Tuning a nanobody against a DUF2789 protein

A tryptophan is the bulkiest landmark at this site on the DUF2789 domain-containing protein from Alteromonadaceae. Around it lies a mostly helical surface that mixes hydrophobic and acidic side chains.

Target: MENYHTTMGDLFEQLGLGGEERDILAFIDEHKGLRQGVHIEDAEFWTKSQAGFIKNALLEDAEWAELIDQLNTRIR

Starting nanobody: QVQLVESGGGSVQAGGSLRLSCAASGRSISLYSMAWFRQAPGKERENVAVINGIGARTYYAESVKGRFTISRDNAKNTVYLQMNSLKPEDTAVYYCAAFKGAFGLIDNPDDVDYWGQGTQVTVSS

Structure prediction before any mutation:
Amino acid sequence: MENYHTTMGDLFEQLGLGGEERDILAFIDEHKGLRQGVHIEDAEFWTKSQAGFIKNALLEDAEWAELIDQLNTRIR
Amino acid sequence: QVQLVESGGGSVQAGGSLRLSCAASGRSISLYSMAWFRQAPGKERENVAVINGIGARTYYAESVKGRFTISRDNAKNTVYLQMNSLKPEDTAVYYCAAFKGAFGLIDNPDDVDYWGQGTQVTVSS
């Protein structure tokens, strides 16, 4: 665990969102209630660029995918 | 793994412009923040510009603000550095870098995940 690990803040910064804890919590609070039938990559609140990042990350990057799954759990 | 290859370096007179390119292969760079660093002879490598994965945020060293512009074209898997109003003190080897886990300008080059080989920029007075 001494090696750098990607964080939720890192994910948010890549998406062009604020990466501070308060920014992450505000985002989750603002968008809480995503329906179970909607995949997170298809959520209406993403821009096209953000949705593309999330889709590619889920397909290609285990570290990003793990963080996206955590976000998915928190935002429903 | 990501491989990065810089191009577009060369010699230019003070006040001139150059555009550097960094072509990536192996993986999409859309999942990485990208940066340009430079290293002048006898100096430490310094971060001059950063752009996040989706291209919505950029950061610049104070020494280059207003003169340099970082951009990316994720469809071409390429990042650029437009350098205008060049000065002799901009003379350096310029390196493309990719990273996931830091915000803003990077103080410690050890935080970079992938480096390019570098391209020389020489600005004569």

All structures and outcomes here are computer predictions, untested by experiment. Numbering runs sequentially along each chain, not by an antibody scheme. Mutations are always in the nanobody, and each variant is compared with the template, the best design so far.

1. L31H and Y32Q in CDR1, with A102L in CDR3, are predicted to impair binding severely. In the template, Leu31 rests against target Phe53, Asn56, Ala57 and Trp64, while the other two positions only graze the target. The variant has no reliable pose. A polar histidine may suit that largely hydrophobic patch poorly.

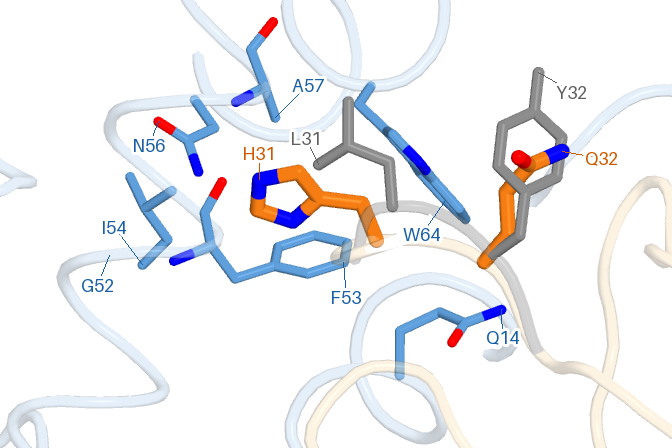
L31H and Y32Q overlaid on the template pose near target Phe53 and Trp64, with old side chains gray, new ones orange and target residues blue. Throughout, dashed lines are the polar contacts of just the one model drawn; the discussion ignores those that don't recur across predictions.

2. A large loss of binding is predicted for R27Q, G53E and K100N, one in each CDR. No dependable pose emerges. Asparagine cannot reproduce Lys100's salt bridges to target Asp61 and Glu63. Gly53 hydrogen-bonds through its backbone to target Gln14, where a glutamate might add unwelcome bulk and charge.

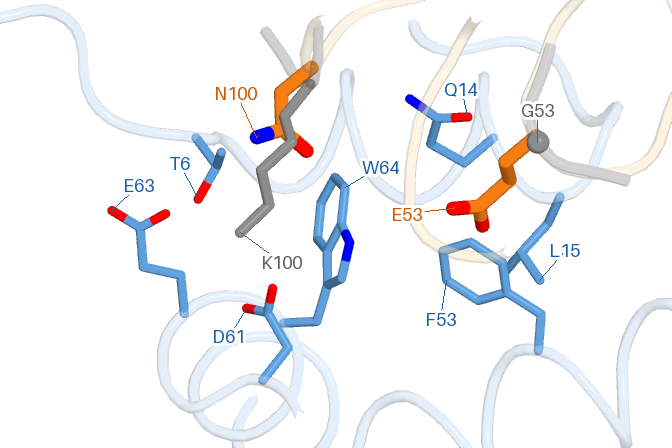
K100N and G53E overlaid on the template pose near target Gln14, Asp61 and Glu63.

3. Combining S28K, I54N and G101N is predicted to impair binding sharply. Ser28 and Gly101 are peripheral, but Ile54 in CDR2 packs against target Leu15, Ser49 and Phe53. Making it polar is the likeliest problem, though the variant cannot be placed with confidence.

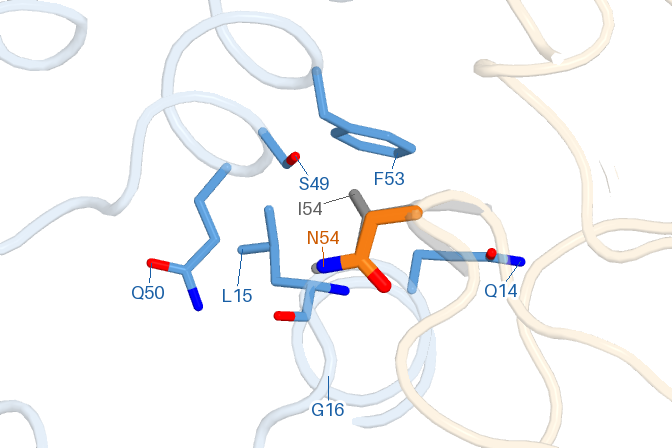
I54N overlaid on the template pose beside target Leu15, Ser49 and Phe53.

4. With S33G, G53K and F103L, predicted binding is heavily impaired. Glycine removes the CDR1 hydroxyl that bonds to target Gln14, and lysine may crowd that same glutamine. Leucine shrinks the CDR3 side chain lying on target Gly9, Asp10 and Glu13. Without a credible pose, these effects cannot be separated.

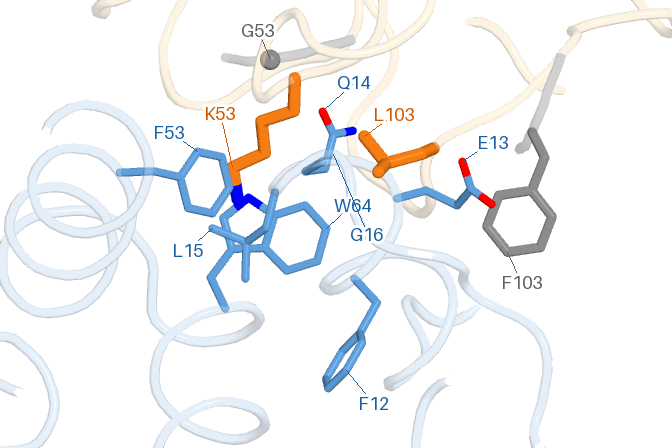
F103L and G53K overlaid on the template pose near target Glu13 and Gln14.

5. R57M in CDR2 and F103A in CDR3 are predicted to improve binding, and this variant becomes the template. Methionine keeps Arg57's packing on target Gly16 but gives up its salt bridge to Glu13 and hydrogen bond to the Leu17 backbone. Ala103 touches only target Glu13, while neighboring Ala102 gains a backbone hydrogen bond to target Asp10. Perhaps removing the ring lets CDR3 settle better, since the lost contacts hardly explain a gain.

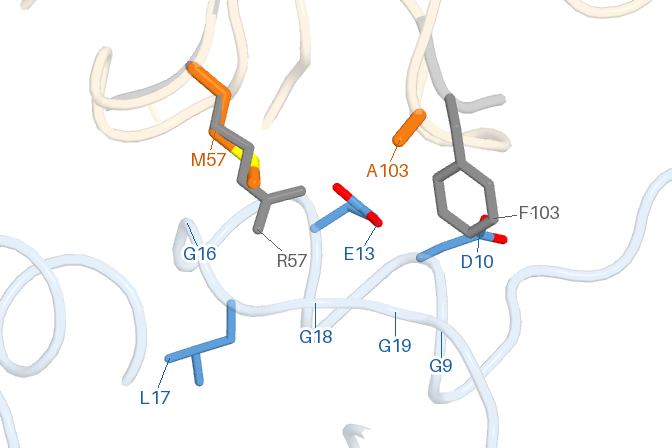
R57M and F103A beside target Asp10, Glu13 and Gly16.

6. L31M, Y59I and A103L leave predicted binding about the same, so the template stays. Met31 retains target Trp64 and trades Phe53 for Glu60 and Asp61. In CDR2, Tyr59's hydrogen bond to target Glu13 disappears, while Leu103 adds a backbone bond to that glutamate. Gains and losses may cancel.

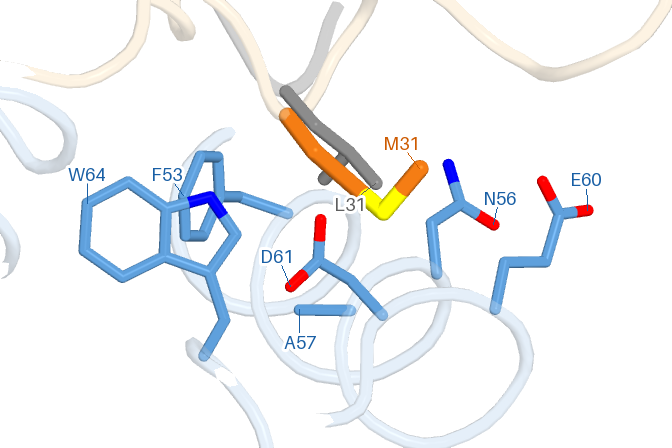
L31M among target Phe53, Glu60, Asp61 and Trp64.

7. Reverting through M57R while adding G101Y is predicted to impair binding. Arg57 recovers its bonds to target Glu13 and Leu17, but Tyr101 only brushes the surface. CDR3 contacts shift: Ala102 loses its bond to target Asp10 and packs on Glu13 and Gln14, and Ala103 leaves Glu13. The restored salt bridge apparently cannot offset the other changes.

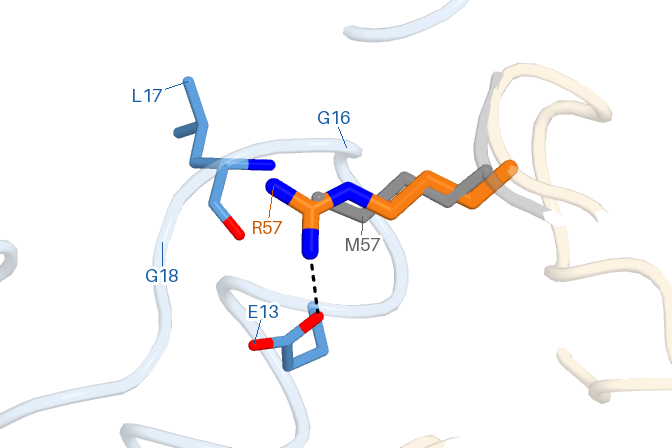
M57R beside target Glu13, Gly16 and Leu17.

8. S33Q, I54Y and K100H together are predicted to impair binding greatly, leaving no trustworthy pose. The larger glutamine and tyrosine may not fit where Ser33 meets target Gln14 and Ile54 meets target Leu15 and Phe53. Histidine, short and mostly neutral, is a poor substitute for Lys100 beside two acids.

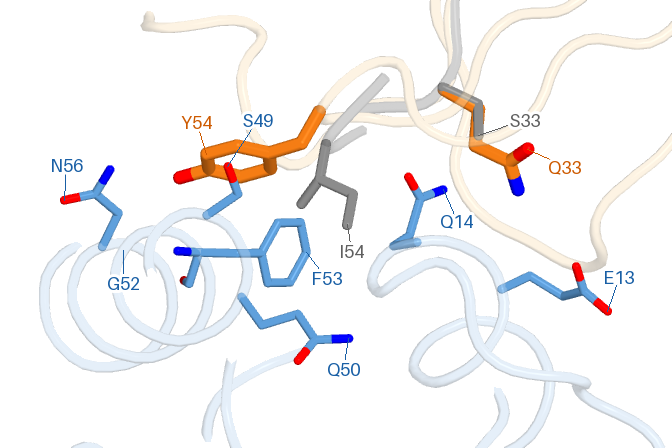
I54Y and S33Q overlaid on the template pose near target Gln14, Ser49 and Phe53.

9. Three CDR2 mutations, N52R, G53K and A56T, bring a steep predicted drop in binding. The template's Asn52 hydrogen-bonds to the backbone of target Glu13 and Gln14, with Gly53 close alongside and Ala56 on the fringe. No convincing pose remains. Two long side chains probably obstruct this close approach, even though their charge complements the target's.

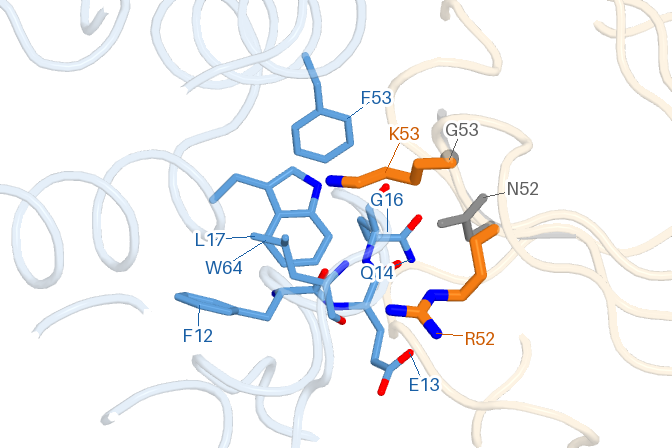
N52R and G53K overlaid on the template pose near target Glu13, Gln14 and Phe53.

10. G53D with Y59H, both in CDR2, is predicted to impair binding substantially. The pose is again uncertain. Variant 6 lost Tyr59's bond to target Glu13 at no net cost, so suspicion falls on position 53. Acidic and basic replacements there have both fared poorly, suggesting a shortage of room.

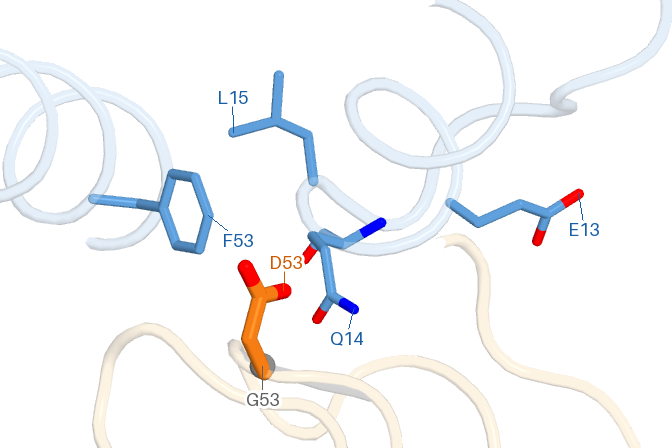
G53D overlaid on the template pose near target Gln14 and Phe53.

11. For N52P and D111N, the prediction is badly impaired binding, with no well-defined pose. Asp111 in CDR3 only skims target Tyr4. Proline seems the bigger disturbance, since it removes Asn52's hydrogen-bonding amide and constrains CDR2.

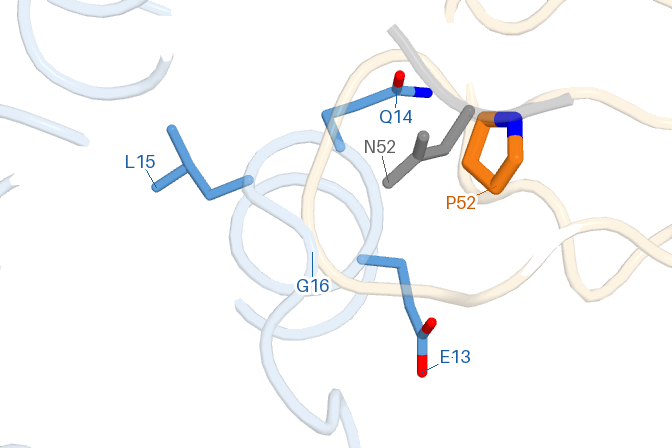
N52P overlaid on the template pose beside target Glu13 and Gln14.

12. Y32F, A56S and A102R are predicted to improve binding, giving a new template. Positions 32 and 56 remain marginal contacts. Arg102 keeps the backbone bond to target Asp10, drops the one to Tyr4, and forms salt bridges with Glu13 and Glu20. That charge pairing plausibly outweighs the hydrogen bonds also lost from Arg27 and Asn52, although the arginine is not tested alone.

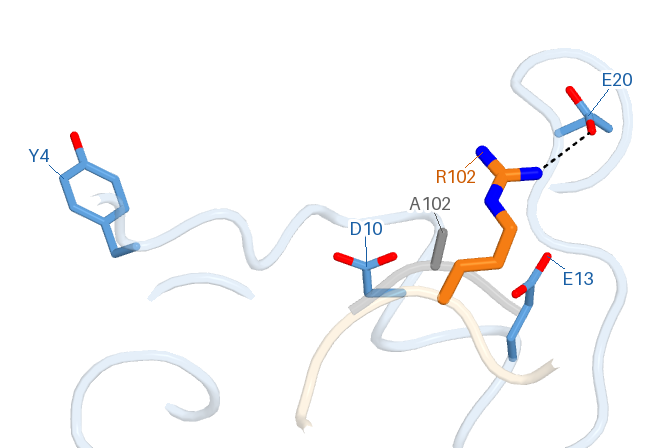
A102R with target Asp10, Glu13 and Glu20.

13. Adding S33T, G53P and K100R is predicted to impair binding drastically. Positions 33 and 53 both lose backbone bonds to target Gln14. Arg100 keeps the salt bridges to target Asp61 and Glu63 but no longer packs on Thr6 or Trp64. Leu31 also loses Trp64, and Arg27 its salt bridge to Asp61. Preserving the charge at position 100 seems insufficient when the surrounding fit slips.

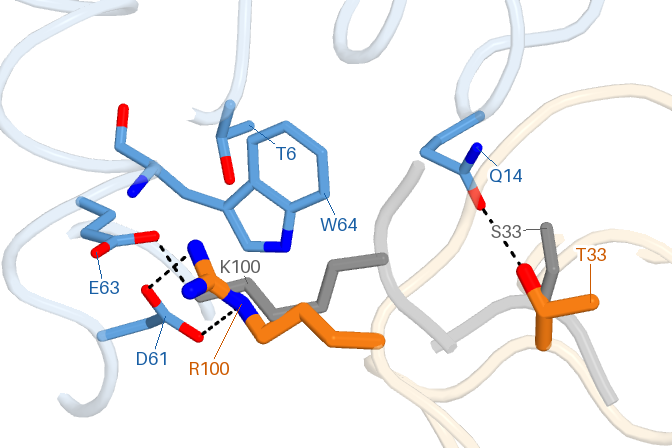
K100R and S33T near target Gln14, Asp61, Glu63 and Trp64.

14. Predicted binding falls a long way with R27N, K100A and R102T, and no firm pose is found. They remove positive charges in CDR1 and CDR3 that pair with target Asp61, Glu63, Glu13 and Glu20. On so acidic a surface, that is a likely cause.

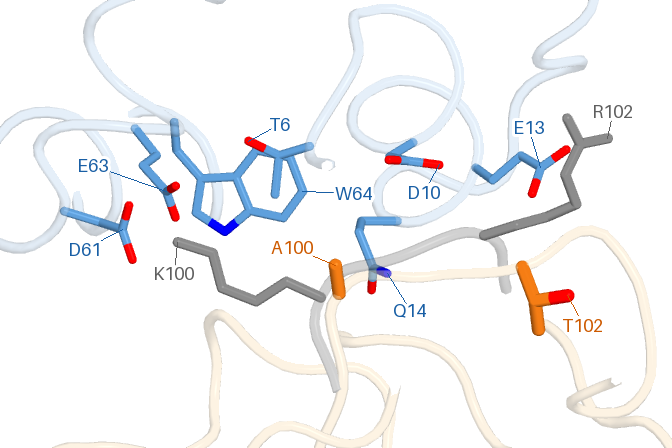
K100A and R102T overlaid on the template pose near target Glu13, Asp61 and Glu63.

15. L31V, N52T and R102K are predicted to impair binding by a wide margin. The shorter Val31 misses target Phe53, and Thr52 loses the bond to the target Glu13 backbone. Lys102 keeps its charge but makes neither of arginine's salt bridges. Ile54 also loses its backbone bond to target Gln14. Even conservative swaps can apparently sacrifice the necessary reach and geometry.

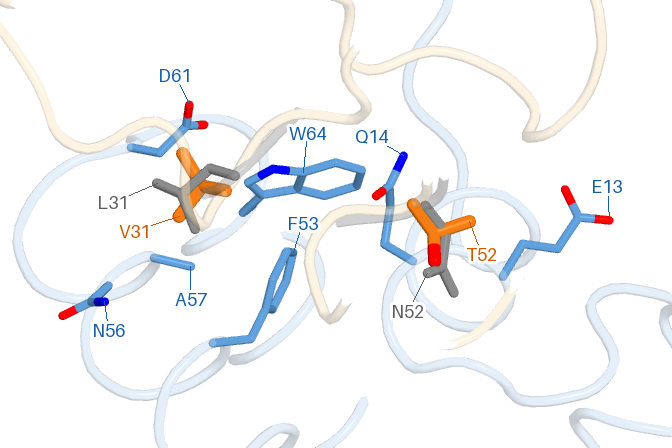
L31V and N52T near target Glu13, Gln14, Phe53 and Trp64.

16. S33A, G104S and D107V are predicted to improve binding, and all three are kept. Ala33 loses the hydroxyl bond to target Gln14 but retains the backbone bond, while Asn52 and Ile54 now pack on that glutamine. In CDR3, Ser104 adds backbone and side-chain hydrogen bonds to target Glu13, a plausible source of the gain. Val107 makes no lasting contact, though it removes a negative charge.

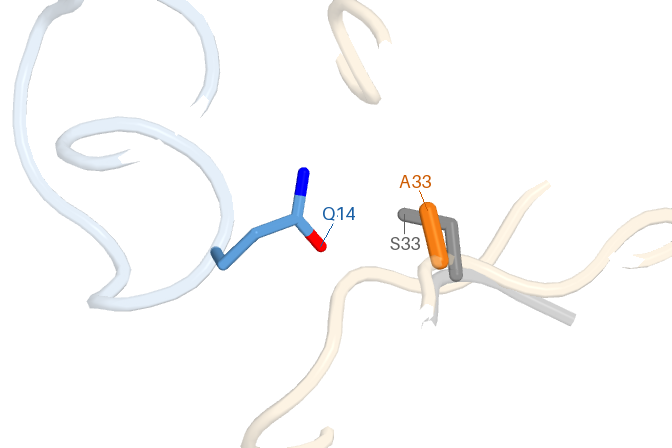
S33A beside target Gln14.

Variant 16 is the best design overall, carrying Y32F, S33A, A56S, R57M, A102R, F103A, G104S and D107V. Its predicted binding is far better than the starting nanobody's, with moderate confidence in the modelled interface.

Final nanobody: QVQLVESGGGSVQAGGSLRLSCAASGRSISLFAMAWFRQAPGKERENVAVINGIGSMTYYAESVKGRFTISRDNAKNTVYLQMNSLKPEDTAVYYCAAFKGRASLIVNPDDVDYWGQGTQVTVSS

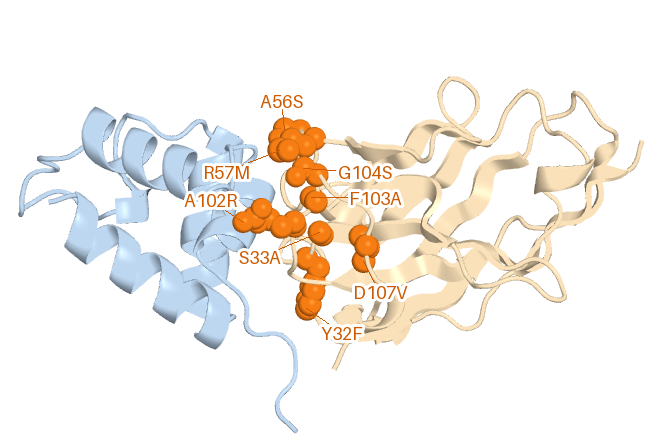
The final complex, with the target pale blue, the nanobody pale orange and side chains that differ from the start as orange spheres.

So what does this target want? Every variant combines mutations, so individual preferences are inferences. Around target Gln14, the predictions favor a close approach rich in backbone hydrogen bonds, with alanine or serine at nanobody position 33, asparagine at 52 and glycine at 53.

They favor aliphatic side chains against the target's hydrophobic residues: leucine or perhaps methionine at 31 for Trp64, and isoleucine at 54 for Leu15 and Phe53. For the target's acids, they favor Lys100 and Arg27 toward Asp61, with Lys100 also reaching Glu63, and Arg102 toward Glu13 and Glu20. Ser104 adds hydrogen bonds to target Glu13, while positions 57 and 103 manage without arginine and phenylalanine.

The predictions argue against enlarging Gly53, replacing Asn52, putting polar residues at 31 or 54, stripping the paired positive charges, or treating lysine and arginine as interchangeable.